The starting design is a 65-residue minibinder set against a bacterial mRNA interferase toxin of the RelE/StbE family, part of a type II toxin-antitoxin system.

Starting binder: MDELDKRFYKAFKEEVKKNVVDFLLDNEVVFERYARLLFREYKKARREKGPDFTIADFFRDLFSQ

Target: MKTRVSIAKKAEKSLNKIPKHILIQFDLWVEIIETDGLKSMQKVKGYRDHALKGERKGQRSSSLSKSWRVIYQLNEVTNQLTVEVLEVNHHEYKK

Computed backbone of the complex, before any changes:
Amino acid sequence: MKTRVSIAKKAEKSLNKIPKHILIQFDLWVEIIETDGLKSMQKVKGYRDHALKGERKGQRSSSLSKSWRVIYQLNEVTNQLTVEVLEVNHHEYKK
Amino acid sequence: MDELDKRFYKAFKEEVKKNVVDFLLDNEVVFERYARLLFREYKKARREKGPDFTIADFFRDLFSQ
């Protein structure tokens, strides 16, 4: 089963405004998912990948740096898992 | 990658290690991919800015945004 990453319009707008070194880390995050799969990305301790709760239930977060997060959700259609990037956020306030 | 590029890449990786966020060092495969992506960006910048553009210049520019 191949894993694809798609990027929602809101996230695309954010990616146009983020620091270049964070964009390169985002590209790396995408490459790992599409090449090695979602679970391989989730095993990288530094990404601190986890499910979100409350208003974001059904969404997940990965860290690109101390202050930059990727918010995504999973969609499975037919035999393809899609990782849909919803947001790329600054100001998680290192929390 | 030619022999000159291989020597530059070796030095470049040492500079990446000095500047990389700690969590990327947990996995050598992940580190190598990150370093290759950065090296590609470095080569693009060097073509634009000329042969006097150093690895140190690249990292200074990268993190000054």
């Amino acid at each position: 089963m191949k894993t694809r990453v798609s990027i929602a319009k809101k996230a695309e707008k954010s990616l146009n405004k983020i620091p270049k070194h964070i964009l390169i880390q985002f590209d790396l995050w995408v490459e790992i998912i599409e090449t090695d799969g979602l679970k391989s990305m989730q095993k990288v301790k530094g990404y601190r990948d986890h499910a979100l709760k409350g208003e974001r239930k059904g969404q997940r977060s990965s860290s690109l740096s101390k202050s930059w997060r990727v918010i995504y959700q999973l969609n499975e259609v037919t035999n393809q898992l899609t990782v849909e990037v919803l947001e790329v956020n600054h100001h998680e306030y290192k929390k | 990658m030619d022999e000159l590029d291989k020597r530059f890449y070796k030095a470049f990786k040492e500079e990446v290690k000095k500047n990389v966020v700690d969590f990327l060092l947990d996995n050598e495969v992940v580190f190598e991919r990150y370093a290759r992506l950065l090296f590609r960006e470095y080569k693009k910048a060097r073509r634009e800015k000329g042969p006097d553009f150093t690895i140190a210049d690249f990292f200074r520019d990268l993190f000054s945004q």

The binder's second helix lays Val30, Tyr34, Leu37 and Leu38 across a largely hydrophobic patch formed by the target's Ile24, Gln25, Leu28, Ile32 and Val44. Salt bridges flank the patch, joining binder Arg33 to target Asp36 and binder Glu41 to target Lys20. From a loop, the binder's Phe23 reaches target Leu64, while Leu62 and Phe63 in its third helix meet target His21.

All structures and outcomes here come from computation, with no affinity measured. Each trial makes a mutation in the parent, meaning the best binder so far, and is judged against it.

## Trial 1: Leu37 to Phe

Is Leu37 to Phe a gain, a loss or neutral for predicted binding? A loss. In the parent, this second-helix leucine rests against target Leu28. With phenylalanine, the binder cannot be placed confidently, so there are no new contacts to inspect. A rigid ring may fit poorly where the smaller, branched side chain sits.

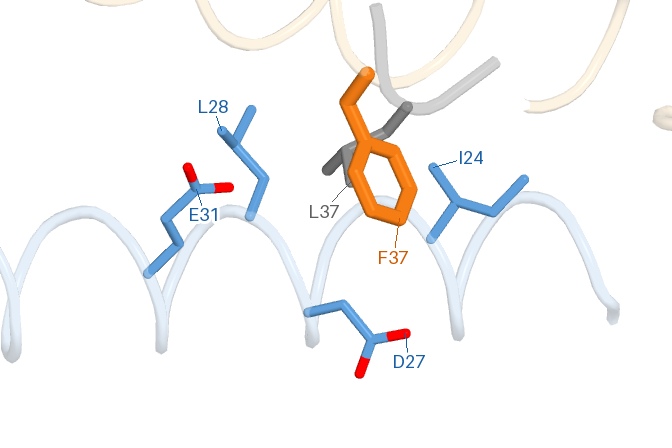
Leu37 to Phe, with the old side chain in gray, the new one in orange, and target Ile24, Asp27, Leu28 and Glu31 in blue. The close-ups each come from a single predicted structure, whose polar contacts are dashed; only those that persist from model to model count as bonds in the text.

## Trial 2: Phe23 to Gln

Which way does Phe23 to Gln move predicted binding? Neither way, so the parent stays. The loop's phenylalanine lies against target Leu64, whereas glutamine finds no lasting partner. The binder's neighboring Leu24 picks up target Tyr47, which may make up for the missing ring.

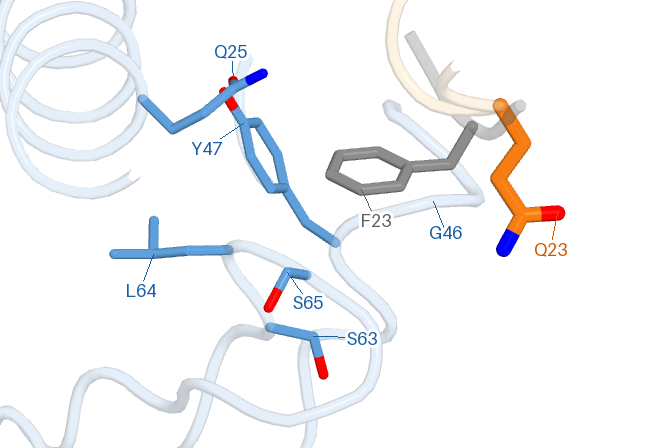
Phe23 to Gln, near target Gln25, Tyr47 and Leu64.

## Trial 3: Asp26 to Glu

A quick check on Asp26 to Glu: gain, loss or wash? A predicted wash. Either acid only grazes target Lys45 from the loop, so the longer reach adds little there. A new contact between binder Gln65 and target Pro19 brings no clear benefit, and Asp26 stays.

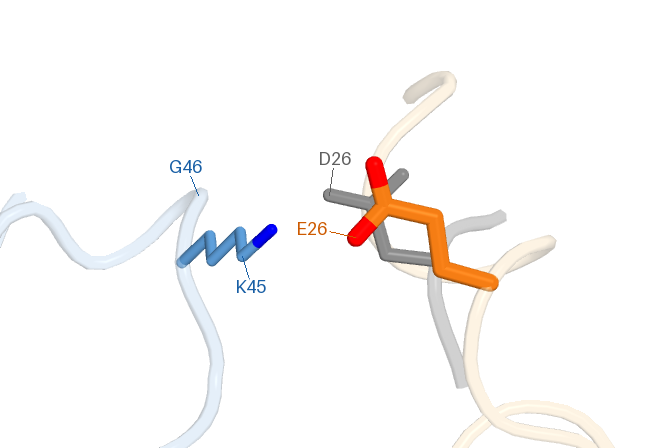
Asp26 to Glu, beside target Lys45 and Gly46.

## Trial 4: Leu24 to Gln

Does Leu24 to Gln count as a gain, a loss or neutral? A predicted gain, and the variant becomes the parent. Leucine at this loop position has no consistent contact with the target. Glutamine hydrogen-bonds to target Gln25 and the backbone of target Leu64, and nestles against target Gly46 and Tyr47. Binder Asp22 also gains a hydrogen bond to target Gln25. An amide can both donate and accept hydrogen bonds, which probably helps secure the loop in a way leucine cannot.

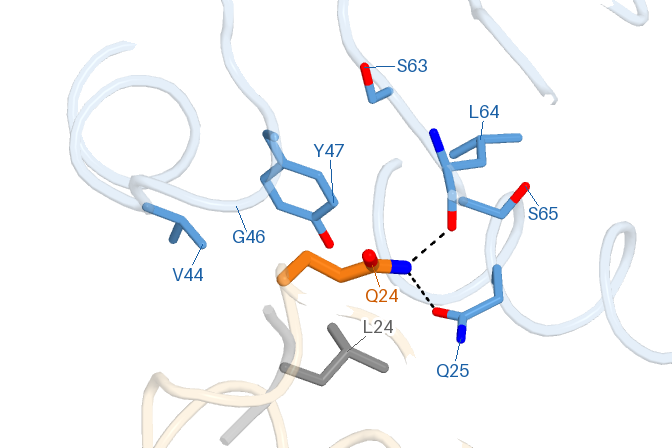
Leu24 to Gln, among target Gln25, Gly46, Tyr47 and Leu64.

## Trial 5: Phe63 to Tyr

In which direction does Phe63 to Tyr shift modelled binding? There is no clear shift, and Phe63 is kept. Both rings lean on target His21 from the third helix, suggesting that the hydroxyl is simply tolerated. Elsewhere, binder Arg33 gains contact with target Thr35 and binder Leu37 with target Asp27, to no evident advantage.

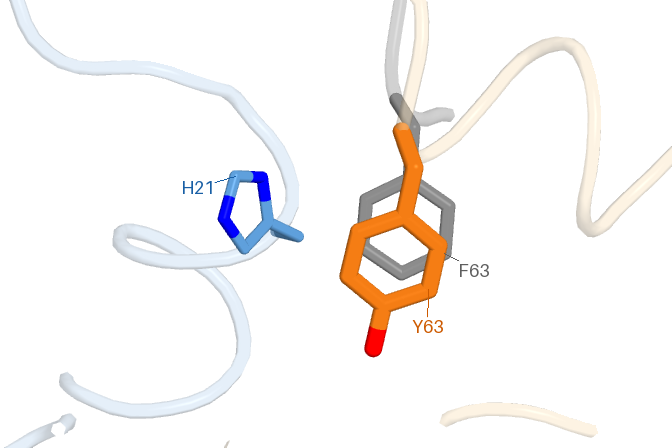
Phe63 to Tyr, next to target His21.

## Trial 6: Phe63 to His

And Phe63 to His: gain, loss or wash? A predicted loss. The parent's contact with target His21 gives way to a complex too uncertain to read. Since tyrosine is tolerated here, the position seems to prefer a six-membered aromatic ring to histidine's smaller, more polar one.

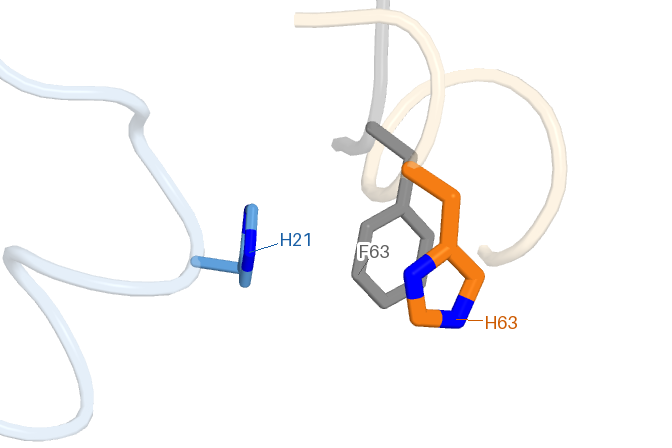
Phe63 to His, next to target His21.

## Trial 7: Leu62 to Trp

Is Leu62 to Trp helpful, harmful or neutral for predicted binding? Harmful. This third-helix leucine touches target Lys20 and His21. Tryptophan keeps both and reaches target Ile24 too, but binder Leu38 loses its own hold on that isoleucine. The large ring may be displacing a neighbor that already fits well.

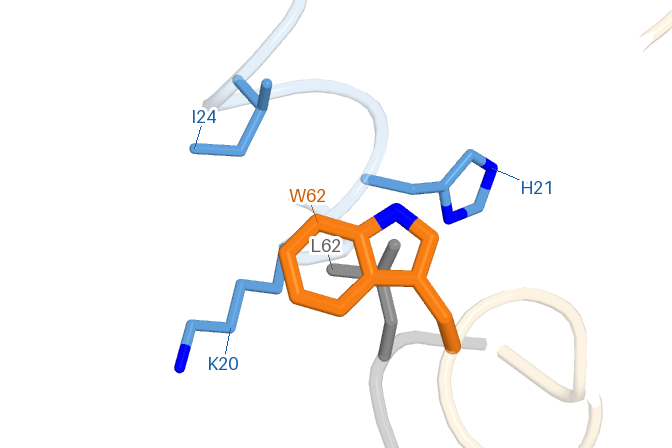
Leu62 to Trp, with target Lys20, His21 and Ile24.

## Trial 8: Arg33 to Tyr

Where does Arg33 to Tyr send predicted binding? Sharply downward. From the second helix, arginine forms a salt bridge with target Asp36, and the tyrosine variant has no reliable placement. Tyrosine lacks both the positive charge and the flexible reach, so loss of that pairing is a likely cause.

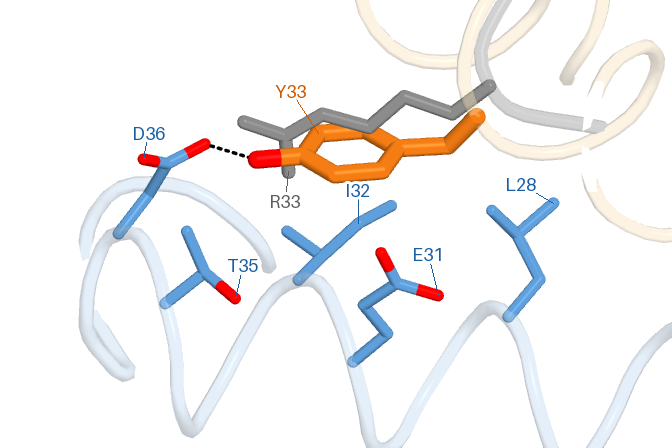
Arg33 to Tyr, near target Leu28, Glu31 and Asp36.

## Trial 9: Val30 to Ala

Gain, loss or wash for Val30 to Ala? A computed loss. Valine, on the second helix, sits against target Ile32 and Val44. With alanine, the binder's position becomes uncertain. A lone methyl group is probably too small to cover this hydrophobic part of the target.

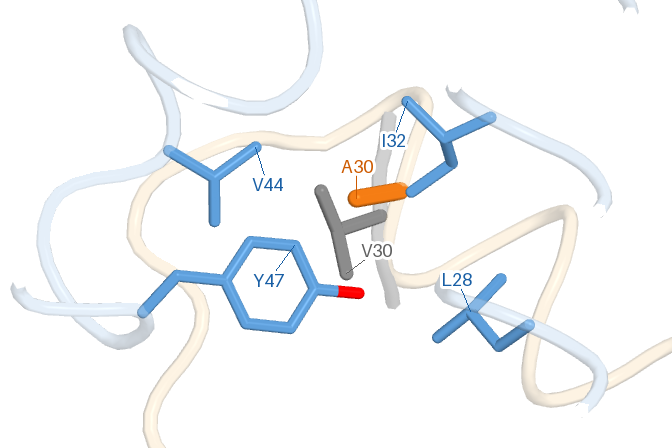
Val30 to Ala, with target Leu28, Ile32, Val44 and Tyr47.

## Trial 10: Tyr34 to Lys

Should Tyr34 to Lys be called a gain, a loss or neutral? A large predicted loss. This second-helix tyrosine spans target Ile24, Gln25 and Leu28 in the middle of the interface. Lysine yields no trustworthy complex, plausibly because it removes a broad ring and brings a charge to a mostly greasy surface.

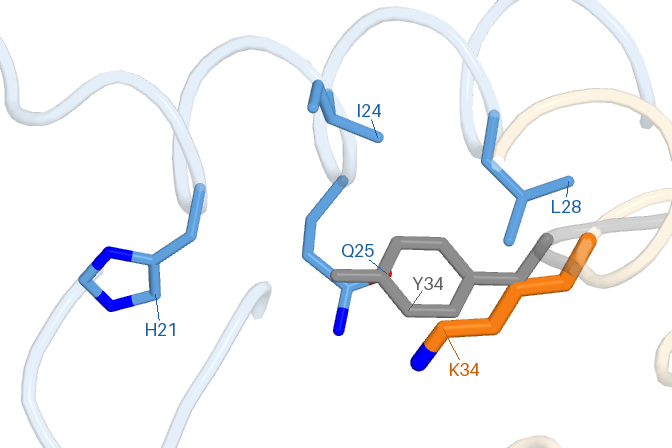
Tyr34 to Lys, facing target His21, Ile24, Gln25 and Leu28.

## Trial 11: Tyr34 to Leu

Which way does modelled binding go with Tyr34 to Leu? Downward. The binder again lacks a dependable placement, leaving it unclear whether leucine reaches any of the ring's partners, target Ile24, Gln25 and Leu28. The penalty is milder than with lysine, suggesting that hydrophobicity helps but that tyrosine's shape or hydroxyl matters too.

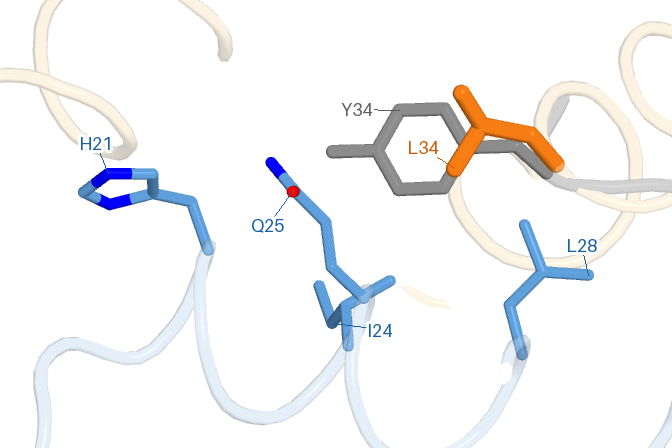
Tyr34 to Leu, facing target His21, Ile24, Gln25 and Leu28.

## Trial 12: Asn27 to Gly

A quick check on Asn27 to Gly: gain, loss or wash? A predicted loss. This loop asparagine only brushes target Val44, yet the glycine variant cannot be positioned with confidence. So light a contact hardly explains the result. Glycine may make the loop too flexible.

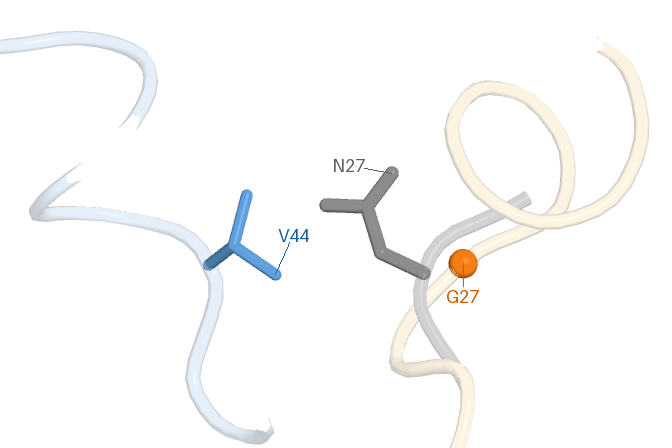
Asn27 to Gly, near target Val44.

## Trial 13: Leu25 to Phe

Is Leu25 to Phe a gain, a loss or neutral for predicted binding? A gain, so Phe25 joins Gln24 in the parent. The side chain itself does little at the interface: leucine skims target Gln25 and Leu28, and phenylalanine skims only the former.

Its loop neighbors change more. Binder Asp22 gains a backbone-to-backbone hydrogen bond with target Lys66, and binder Phe23 settles against target Gln25 and Tyr47. In exchange, binder Asp22 and Gln24 lose their hydrogen bonds to target Gln25, and binder Gln24 leaves target Gly46. The benefit seems to come from reseating the loop.

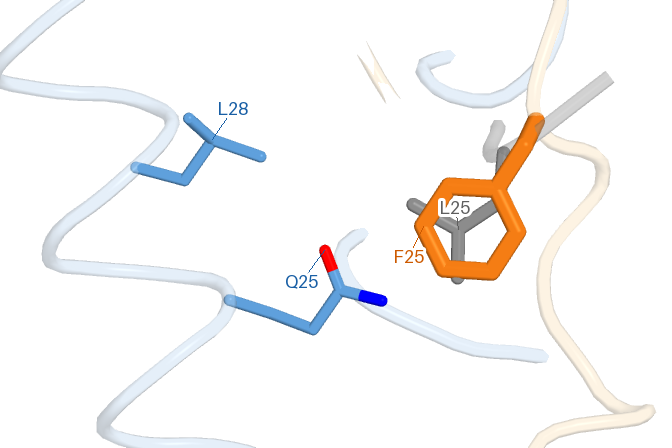
Leu25 to Phe, beside target Gln25 and Leu28.

## Trial 14: Asn19 to Met

In which direction does Asn19 to Met take predicted binding? Steeply downward. This first-helix asparagine has no regular partner on the target, and the methionine variant gives no reliable complex, so contacts offer no explanation. Asparagine might support the binder's own shape just ahead of the loop.

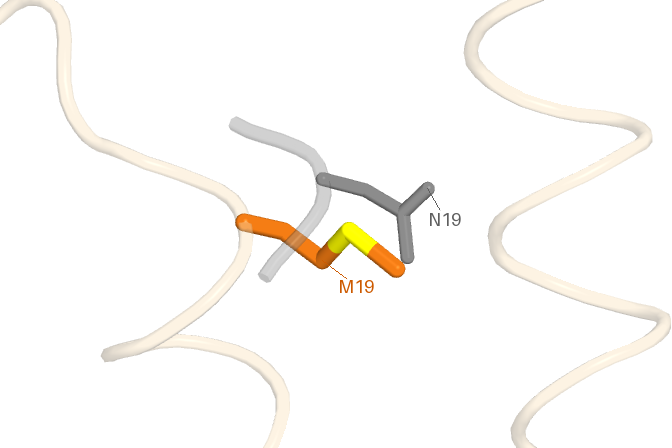
Asn19 to Met, with no target residue close enough to be drawn.

## Trial 15: Val30 to Leu

Gain, loss or wash for Val30 to Leu? A large predicted gain, and Leu30 is carried forward. In the current parent, valine makes only glancing contact with target Leu28 and Val44. Leucine rests properly against target Leu28, and binder Asp22 gains a hydrogen bond to target His21. Together with the alanine result, this suggests that the position needs a hydrophobic side chain long enough to close the gap.

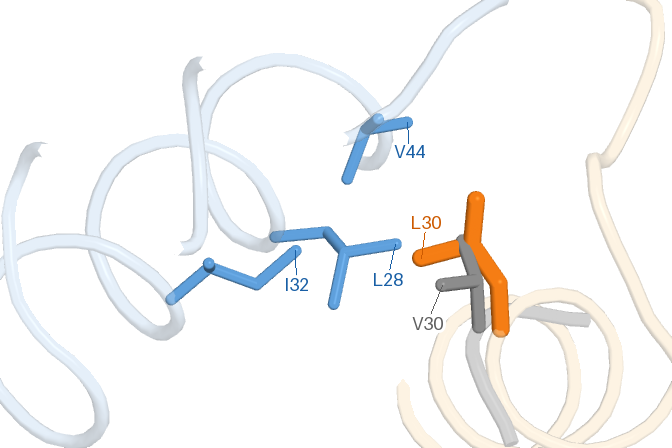
Val30 to Leu, with target Leu28, Ile32 and Val44.

## Trial 16: Asp22 to Ala

Does Asp22 to Ala count as a gain, a loss or neutral? A large predicted loss. This loop aspartate now hydrogen-bonds to target His21, touches target Ser65 and pairs its backbone with that of target Lys66. The alanine variant has no convincing placement. Alanine could in principle keep the backbone bond, so the carboxylate probably helps hold the arrangement together.

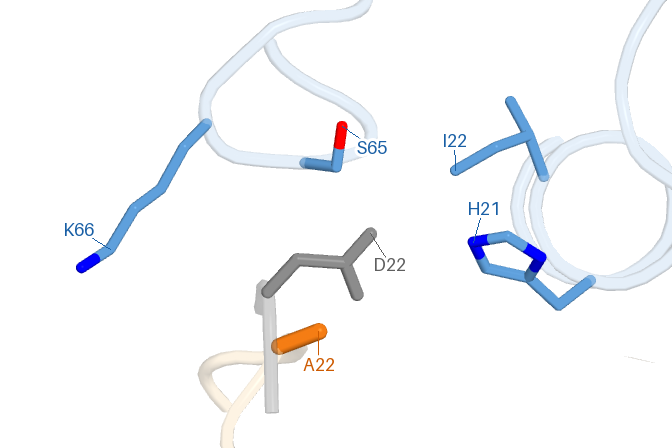
Asp22 to Ala, among target His21, Ile22, Ser65 and Lys66.

## Trial 17: Arg36 to Lys

Which way does Arg36 to Lys move computed binding? Neither way, and Arg36 stays. Although this position is on the second helix, neither side chain engages the target consistently. Exchanging one positive residue for another here apparently disturbs little.

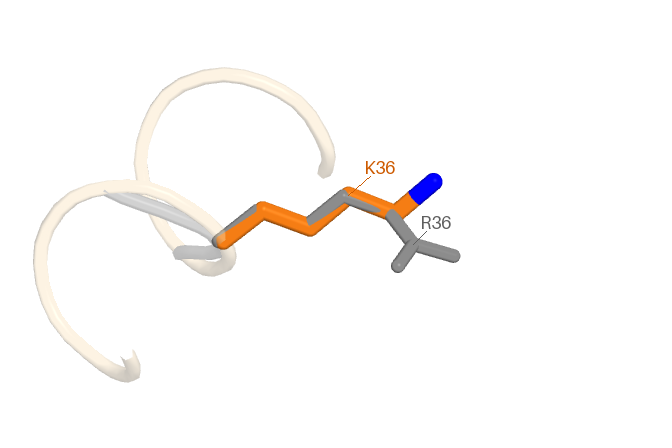
Arg36 to Lys, with no target residue near enough to appear.

## Trial 18: Phe23 to Gln, revisited

What about Phe23 to Gln in the current parent: gain, loss or wash? A large predicted loss. Phenylalanine now lies against target Gln25, Gly46, Tyr47 and Leu64. Glutamine keeps only target Gln25, adding a hydrogen bond to it, while binder Asp22 loses its bonds to target His21 and Lys66. New contacts from binder Leu30 to target Ile32 and Val44 do not compensate. The same mutation is neutral in the starting design, so the loop appears to have become dependent on this ring.

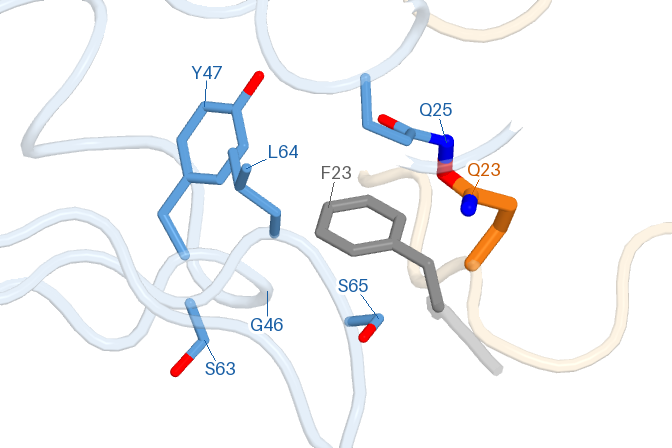
Phe23 to Gln, with target Gln25, Gly46, Tyr47 and Leu64.

## Trial 19: Leu62 to Tyr

Is Leu62 to Tyr helpful, harmful or neutral for predicted binding? Very harmful. Leucine touches target Lys20 and His21, but tyrosine retains only the lysine. Binder Asp22 also loses its hydrogen bond to target His21, binder Arg33 its contact with target Leu28, and binder Glu41 its salt bridge to target Lys20. As with tryptophan, an aromatic ring here seems to unsettle other parts of the interface. Size alone cannot be the reason, since the smaller tyrosine fares worse.

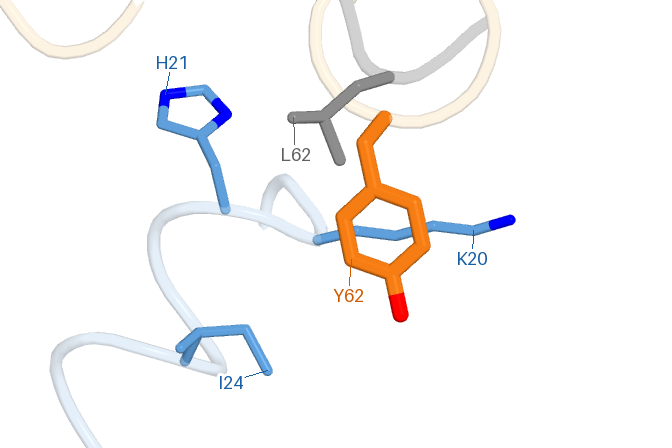
Leu62 to Tyr, with target Lys20, His21 and Ile24.

## What this target wants

The best design combines Leu24 to Gln, Leu25 to Phe and Val30 to Leu. Its interface is modelled with confidence, and it is predicted to bind far better than the starting design.

Final binder: MDELDKRFYKAFKEEVKKNVVDFQFDNEVLFERYARLLFREYKKARREKGPDFTIADFFRDLFSQ

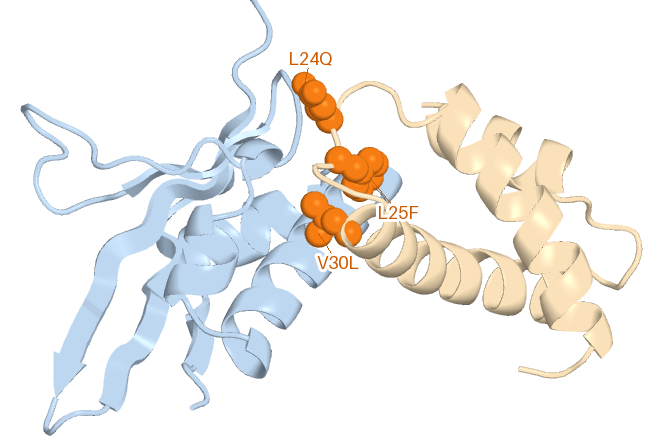
The whole final complex, with the target in pale blue, the binder in pale orange, and the binder's Gln24, Phe25 and Leu30 side chains as orange spheres.

The predictions favor a hydrophobic helix face over target Ile24 and Leu28. On the binder, that means leucine at 30 rather than valine or alanine, leucines at 37 and 38, and tyrosine at 34, which in the final model also hydrogen-bonds to the backbone of target His21. Complementary charges border this face: binder Arg33 pairs with target Asp36, and binder Glu41 with target Lys20. The case for binder Leu38 and Glu41 rests on contacts alone, as neither is mutated.

In the binder's loop, the predictions favor Asp22 for hydrogen bonds to target His21 and Lys66, and the Phe23 ring against target Tyr47 and Leu64. The binder's polar Gln24 and aromatic Phe25 may help mainly by positioning that loop, while its Asp26 ends up hydrogen-bonded to the backbone of target Lys45 and Gly46. Beside target His21, the preferred binder residues are leucine at 62 and phenylalanine or tyrosine at 63.

The predictions argue against giving the binder aromatic bulk at 37 or 62, histidine at 63, tyrosine at 33, or lysine or leucine at 34. They also favor keeping its Asn19 and Asn27, even though these make little or no contact with the target.